Minibinder design against a bacterial four helix bundle protein

The target was a four helix bundle protein from bacteria.

Target sequence: MLSQVIEGVVKLLGPVATLSKDRRELKDSALRAISTALDETYLYYRDLGKGSQRNMDREAQLAKYWSAAAIPMRHFDDQLASICDHKSEYWVNPDNYSDEQVVHLGIELGEVRQAYRKMLSPISSYGRR

Starting binder: QRKEFYQKSEDYLEEILKHFSPKNRKLITEFYKPAVKEISDAGGLDDDDVREELQDLPLVLFFLFFVVSSPQ

Modelled complex:
Amino acid sequence: MLSQVIEGVVKLLGPVATLSKDRRELKDSALRAISTALDETYLYYRDLGKGSQRNMDREAQLAKYWSAAAIPMRHFDDQLASICDHKSEYWVNPDNYSDEQVVHLGIELGEVRQAYRKMLSPISSYGRR
Amino acid sequence: QRKEFYQKSEDYLEEILKHFSPKNRKLITEFYKPAVKEISDAGGLDDDDVREELQDLPLVLFFLFFVVSSPQ
């Protein structure tokens, strides 16, 4: 699974100089959509791990974020789009959580997210204009 | 400035990779190192394009981790 996902990602990340304007806009749209879906999913797992109750409105919102990510992703790779659609379908009817499983996932996602955002730190100091 | 960024990025990459299996660490490293090298070698690109490309790599790593760690 991961190697196929990486192959799709290579198509998405092609060097900026070789992308047409339309492809760059599609790439930005796809990345922005998965960024939102990932952050909101992480925040939901974090809150559940801290003792928040299931929230059907937030779960419906998560399904919408992942569905929205699948749309621009179709232009890059069918496997990536399918992964986004599968995540959307999951949040339509998510499993009952074990407390330990949710806490562990929320902590691990938080640690990985913190590391990735520290990788952005020198770039982020310039800001986007 | 670019050299310091890439060294710091490799340090934080190792922080992320510890959460992956040895097989997946290898796959991610084989993807990440060429991507960073291509950005490093693109000295003719304007700085905004380079900055934008560098921002995409960390997000993709987070996405890859989520894909392998999700309970579904």
């Amino acid at each position: 699974m991961l190697s196929q996902v990486i192959e799709g990602v290579v198509k998405l990340l092609g060097p900026v100089a070789t992308l047409s304007k339309d492809r760059r806009e599609l790439k930005d749209s796809a990345l922005r959509a998965i960024s939102t879906a990932l952050d909101e999913t992480y925040l939901y797992y974090r809150d559940l791990g801290k003792g928040s109750q299931r929230n059907m409105d937030r779960e419906a919102q998560l399904a919408k974020y992942w569905s929205a990510a699948a749309i621009p992703m179709r232009h890059f790779d069918d496997q990536l789009a399918s992964i986004c659609d599968h995540k959307s379908e999951y949040w339509v009817n998510p499993d009952n959580y074990s407390d330990e499983q949710v806490v562990h996932l929320g902590i691990e996602l938080g640690e990985v997210r913190q590391a990735y955002r520290k990788m952005l730190s020198p770039i982020s100091s310039y800001g986007r204009r | 400035q670019r050299k310091e960024f890439y060294q710091k990025s490799e340090d934080y990459l190792e922080e992320i990779l510890k959460h992956f299996s040895p097989k997946n660490r290898k796959l991610i490293t084989e993807f990440y190192k060429p991507a960073v090298k291509e950005i490093s070698d693109a000295g003719g690109l304007d700085d905004d394009d380079v900055r934008e490309e560098l921002q995409d790599l960390p997000l993709v790593l987070f996405f890859l981790f989520f894909v392998v760690s999700s309970p579904q």

All structures and outcomes here came from computation, and none was measured experimentally.

Round 1 put glutamine in place of the binder's Glu14, a first-helix residue with no steady target contact. Predicted affinity rose, and the variant became the parent sequence. Gln14 made no steady contact either, so the contacts did not explain the gain.

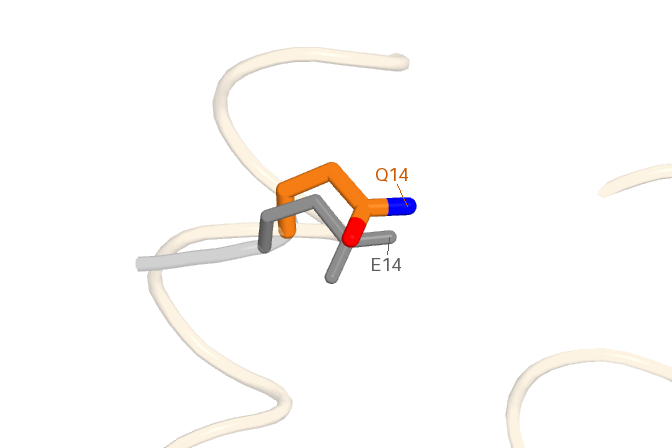
Glutamine in place of Glu14, with the old side chain gray, the new one orange and no target residue (blue in these close-ups) near enough to draw. Here and below, any dashes link polar atoms that lie close in one sampled model; the text follows the consensus of the predictions, so the two can differ.

Round 2 tried tryptophan in place of Arg51, which lay against the target's Gly127 from the third helix. The design ranked far worse. Trp51 only grazed Gly127, and the binder's Phe31 lost the target's Val9 and Leu13, suggesting that the bulky ring disturbed the wider fit.

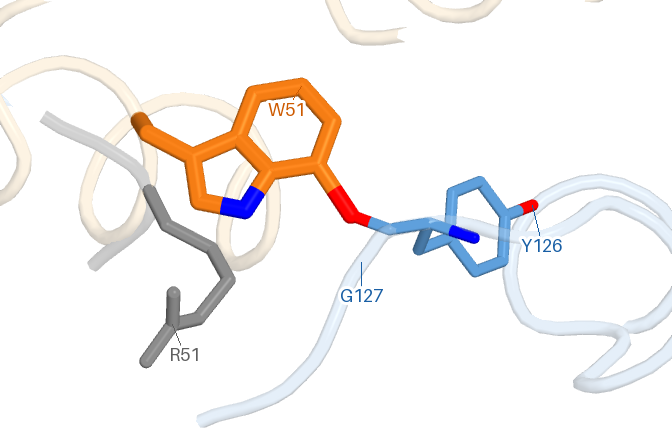
Tryptophan in place of Arg51 near target Tyr126 and Gly127, with the old binder laid onto the new pose.

Round 3 combined arginine in place of Phe5, aspartate in place of Glu38 and leucine in place of Phe62. On the target, Phe5 had touched Tyr126, Glu38 had touched Val16, and Phe62 had nestled among Leu38, Val112, Arg113 and Tyr116. Predicted affinity fell sharply, and no reliable complex emerged. Losing two aromatic rings was a plausible cause, though no change was isolated.

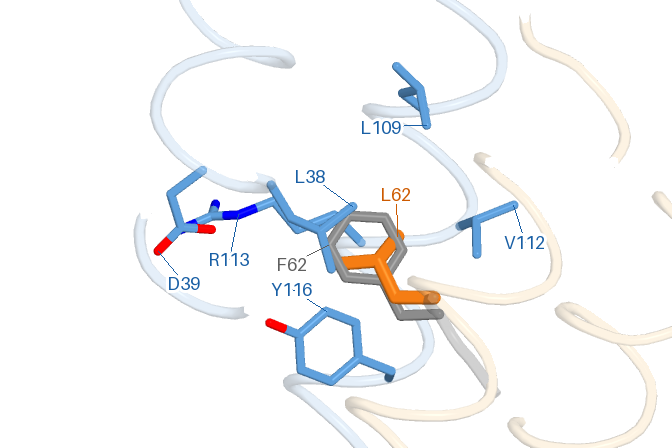
Leucine in place of Phe62 among target Leu38, Val112, Arg113 and Tyr116.

In round 4, methionine went in place of Ser9, which brushed the target's Met119. The modelled interaction got weaker. Met9 reached Met119 no better, while the binder's Ile28 and Leu64 lost the target's Leu2, so the longer chain may have shifted the helices.

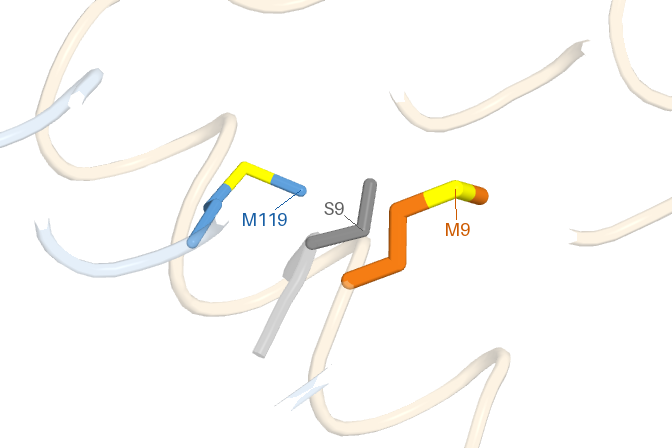
Methionine in place of Ser9 beside target Met119.

Round 5 used glutamine in place of Asn24, a second-helix residue resting on the target's Leu2. This ranked worse. Gln24 kept that contact but the binder's Leu64 lost it, perhaps because the extra length crowded the spot.

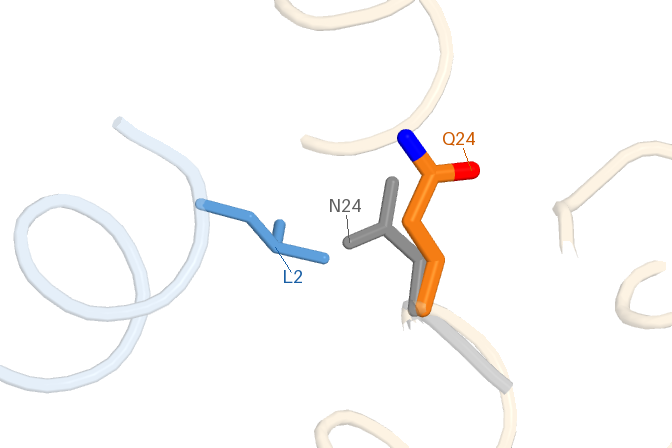
Glutamine in place of Asn24 beside target Leu2.

Round 6 brought phenylalanine in place of Tyr12, glutamine in place of Glu53 and proline in place of Phe62. Tyr12 had covered the target's Ala115, Tyr116 and Met119, Glu53 had touched its Leu19 and formed a salt bridge with its Lys27, and Phe62 had sat between its Leu38 and Tyr116. Predicted affinity was far lower, with no trustworthy pose. Proline was the leading suspect, since it both removed a ring and tends to break helices.

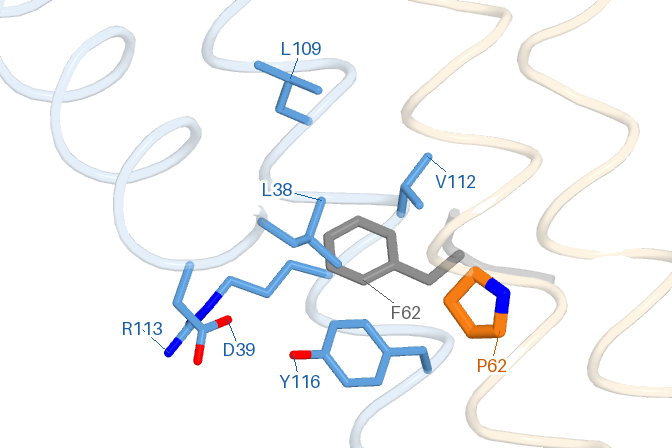
Proline in place of Phe62 among target Leu38, Val112, Arg113 and Tyr116.

Round 7 had leucine in place of Arg51, alanine in place of Phe62 and asparagine in place of Gln72. The old residues had met the target at Gly127, the Leu38 pocket and Tyr90, respectively. The variant ranked much worse. Leu51 had no steady partner, Ala62 scarcely reached the target's Leu38 and Val112, and Asn72 just skimmed its Lys87 and Tyr90. The emptied pocket probably mattered, although the changes could not be separated.

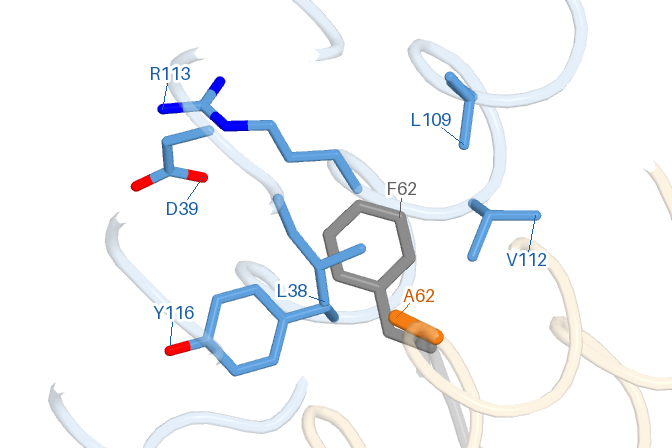
Alanine in place of Phe62 among target Leu38, Val112, Arg113 and Tyr116.

Round 8 placed aspartate in place of His19, tyrosine in place of Leu27 and alanine in place of Pro71. His19 had hydrogen-bonded to the target's Glu108 and leaned on its Glu111 and Val112. Leu27 had touched the target's Ser3, and Pro71 had grazed its Tyr45 and Leu105. The ranking was far worse, and the binder could not be positioned with confidence. Repulsion between Asp19 and the two glutamates may have contributed.

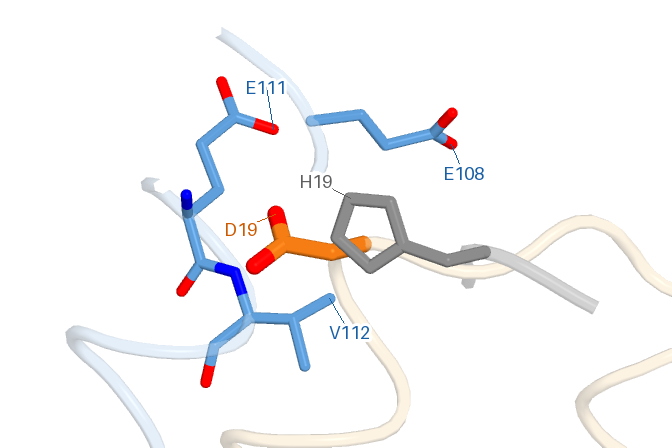
Aspartate in place of His19 near target Glu108, Glu111 and Val112, with the variant laid onto the earlier pose.

Round 9 made three third-helix changes: histidine in place of Glu53, isoleucine in place of Leu64 and tryptophan in place of Phe65. On the target, Glu53 had engaged Leu19 and Lys27, Leu64 had touched Leu2, Val5 and Ile6, and Phe65 had lain across Glu108, Leu109 and Val112. Predicted affinity rose greatly, making this the parent sequence. His53 met the target's Val16 and hydrogen-bonded to its Lys27, Ile64 moved onto its Val9, and Trp65 kept the same partners with a broader ring. The binder's Val60, Phe62 and Phe63 also gained contacts, suggesting a better-seated helix, but no single change could be credited.

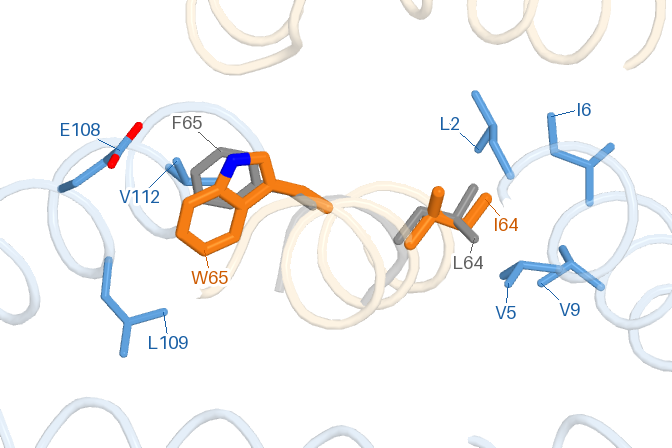
Isoleucine in place of Leu64 and tryptophan in place of Phe65, with target Leu2, Val9, Glu108, Leu109 and Val112.

Round 10 tested phenylalanine in place of Leu45, a loop residue then without a steady target contact. The modelled interaction got much weaker. Phe45 reached the target's Pro15, but the binder's Ile28 lost Leu2 and its Phe31 lost Val9 and Leu13. The new peripheral contact apparently came at the expense of second-helix packing.

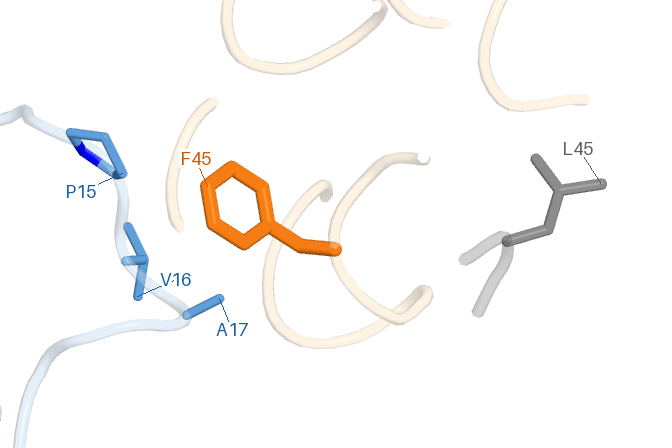
Phenylalanine in place of Leu45 near target Pro15, Val16 and Ala17, with the old binder laid onto the new pose.

Round 11 introduced proline in place of Arg2, glutamine in place of Phe5 and asparagine in place of Asp56. Arg2 had hydrogen-bonded to the target's Tyr126, Phe5 had covered its Pro122, Ile123 and Tyr126, and Asp56 had paired with its Lys27 while touching Leu31. Predicted affinity was lower. The hydrogen bond, the Ile123 contact and the salt bridge all disappeared, and any of these losses could have been responsible.

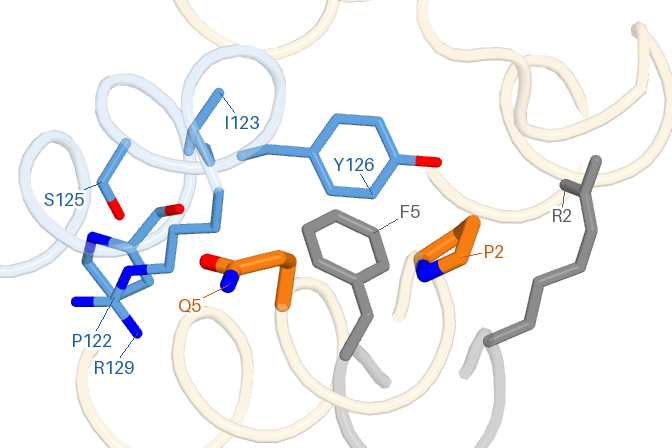
Glutamine in place of Phe5 and proline in place of Arg2, near target Pro122, Ile123 and Tyr126.

For round 12, methionine stood in place of Leu57, which touched the target's Leu13. The design ranked worse. Met57 touched the same residue, so the contacts offered no explanation.

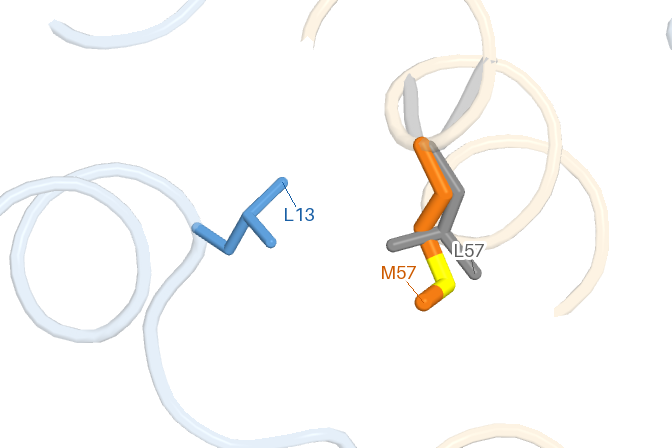
Methionine in place of Leu57 beside target Leu13.

Round 13 joined leucine in place of Tyr12, aspartate in place of Asn24 and phenylalanine in place of Pro58. On the target, Tyr12 had contacted Lys118, Met119 and Pro122, Asn24 had contacted Leu2, and Pro58 had contacted Tyr116, Met119, Leu120 and Ile123. The modelled interaction got stronger, and this became the parent sequence. Leu12 settled against the target's Ala115, Lys118 and Met119, Asp24 stayed on Leu2, and Phe58 lay against Tyr116 and Met119. The binder's Leu54 and Gln55 also reached Met119. Enclosing that methionine and removing a helical proline could both have helped, though the changes were only tested together.

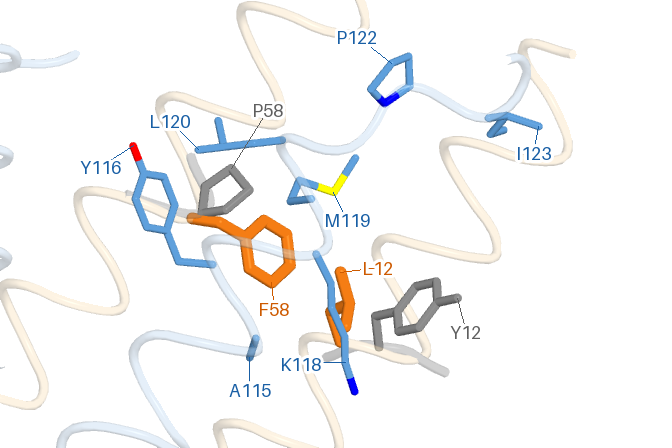
Leucine in place of Tyr12 and phenylalanine in place of Pro58, near target Ala115, Tyr116, Lys118 and Met119.

Round 14 set glutamate in place of Phe63, whose ring sat among the target's Ile34, Leu38, Trp66 and Cys84. Predicted affinity fell steeply, and no dependable pose was found. Most likely this nonpolar pocket could not accept a charge instead of a ring.

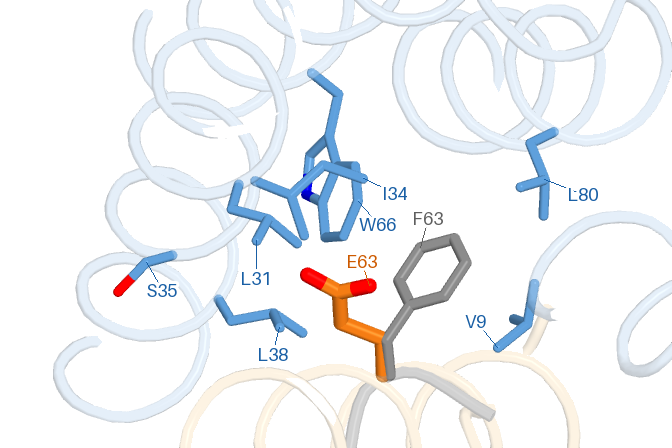
Glutamate in place of Phe63 among target Ile34, Leu38 and Trp66.

Round 15 examined methionine in place of Leu27, then touching the target's Leu2. The ranking was about the same, and the parent sequence was kept. Met27 additionally reached the target's Ser3 and Ile6, contacts that seemed to add little.

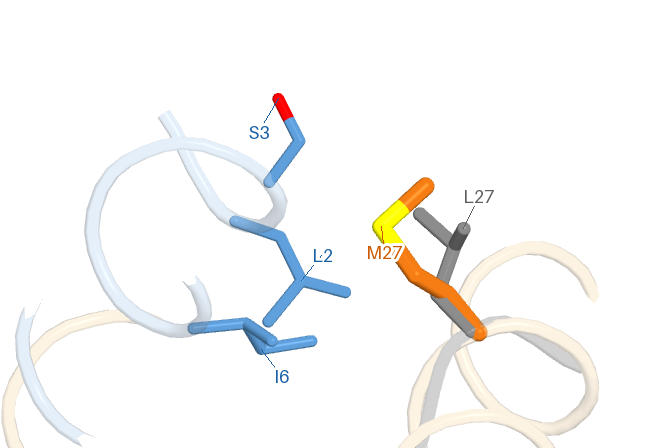
Methionine in place of Leu27 near target Leu2, Ser3 and Ile6.

Round 16 grouped aspartate in place of Glu15, tyrosine in place of Phe58 and phenylalanine in place of Leu59. Glu15 had formed a salt bridge with the target's Lys118, Phe58 had touched its Tyr116 and Met119, and Leu59 had fitted between its Leu31, Ser35 and Tyr116. Predicted affinity fell. Asp15 lost the bridge, while Tyr58 added the target's Ala115 and Phe59 added its Ile34 and Leu38. The binder's Phe63 shifted from Cys84 to Leu80, hinting that the larger side chains crowded the core.

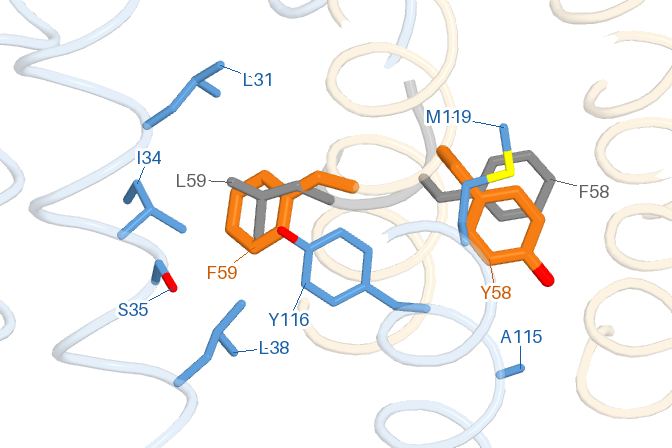
Phenylalanine in place of Leu59 and tyrosine in place of Phe58, near target Leu31, Ile34, Leu38, Tyr116 and Met119.

In round 17 it was methionine in place of Lys8, which touched the target's Met119 and hydrogen-bonded to its backbone at Lys118 and Ser121. Predicted affinity held roughly level, so the change was not kept. Met8 lay against the target's Met119, Ile123 and Tyr126, perhaps making up for the lost hydrogen bonds.

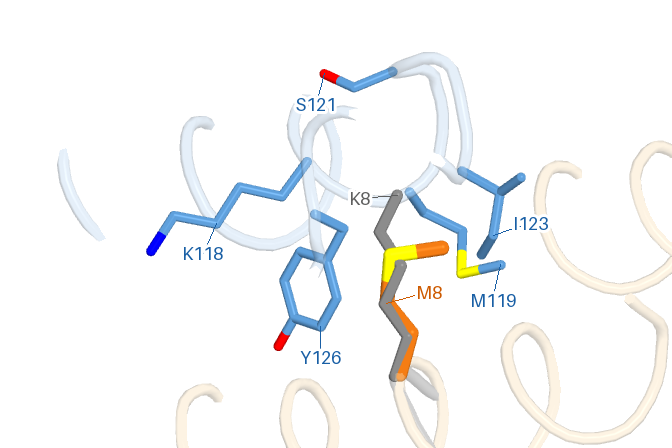
Methionine in place of Lys8 near target Lys118, Met119, Ile123 and Tyr126.

Round 18 put leucine in place of Glu15, the salt-bridge partner of the target's Lys118. The modelled interaction was essentially unchanged, and the parent sequence stayed. Leu15 had no steady contact, implying that the bridge was worth little and was probably not behind the drop in round 16.

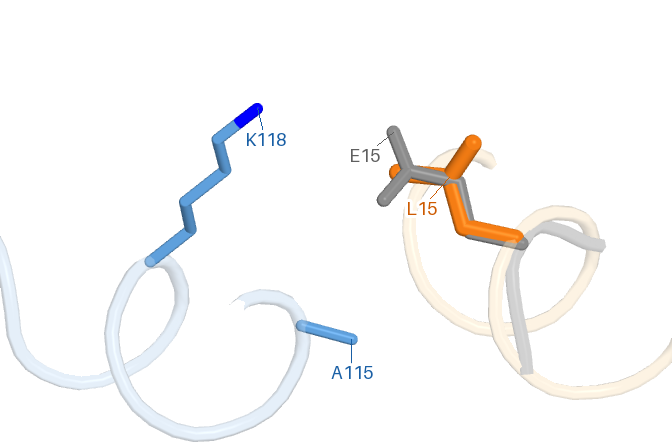
Leucine in place of Glu15 near target Ala115 and Lys118.

Round 19 tried lysine in place of Leu45, arginine in place of Phe58 and glutamate in place of Val60. On the target, Leu45 had touched Val16, Phe58 had touched Tyr116 and Met119, and Val60 had touched Val9 and Leu13. The variant ranked far worse and gave no credible complex. Each change put a charge against nonpolar surface, which was the likely shared problem.

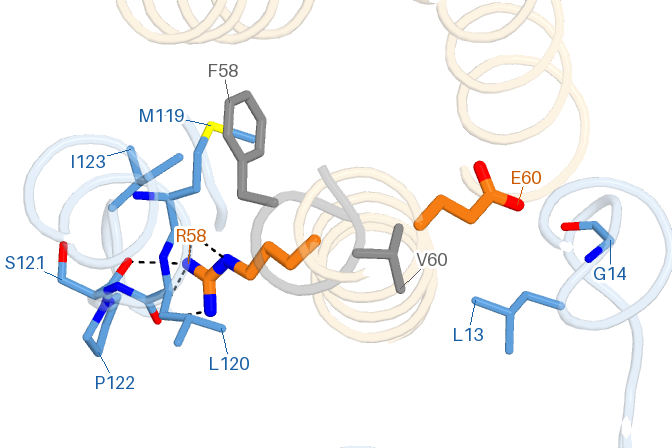
Arginine in place of Phe58 and glutamate in place of Val60, near target Leu13, Met119 and Leu120.

The best design was that of round 13, which also carried the changes from rounds 1 and 9. It ranked far better than the start, and its interface was predicted with confidence.

Final binder: QRKEFYQKSEDLLQEILKHFSPKDRKLITEFYKPAVKEISDAGGLDDDDVREHLQDLFLVLFFIWFVVSSPQ

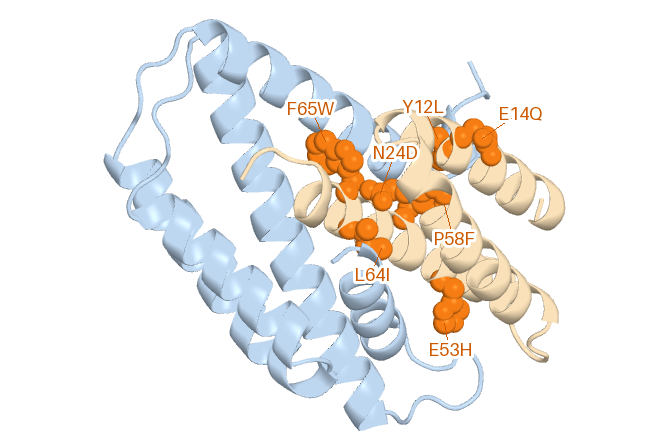
The whole final complex, with the target pale blue, the binder pale orange and side chains that differ from the start as orange spheres.

Overall, the predictions favored a hydrophobic third helix laid along the target. The binder's Phe62, Phe63 and Phe66 surrounded the target's Leu38, and Trp65 covered its Leu109 and Val112. Phe63 had the most direct support, while Phe62 was only replaced alongside other changes and Phe66 was never varied. The best design had aliphatic Leu59, Val60 and Ile64 beside these rings, with Leu12 and Phe58 around the target's Met119 and Phe31 against its Val9 and Leu13. Among polar contacts, His19 facing the target's Glu108 and Asp56 facing its Lys27 looked worth keeping, while binder positions 8, 15 and 27 tolerated the nonpolar replacements tested alone.

The predictions disfavored charges on the nonpolar face, smaller residues at binder position 62, bulky rings at 45 and 51, and longer side chains at 9, 24 and 57. Extra contacts at the edge tended to bring no gain, so the modelled fit of the hydrophobic core was the thing to protect.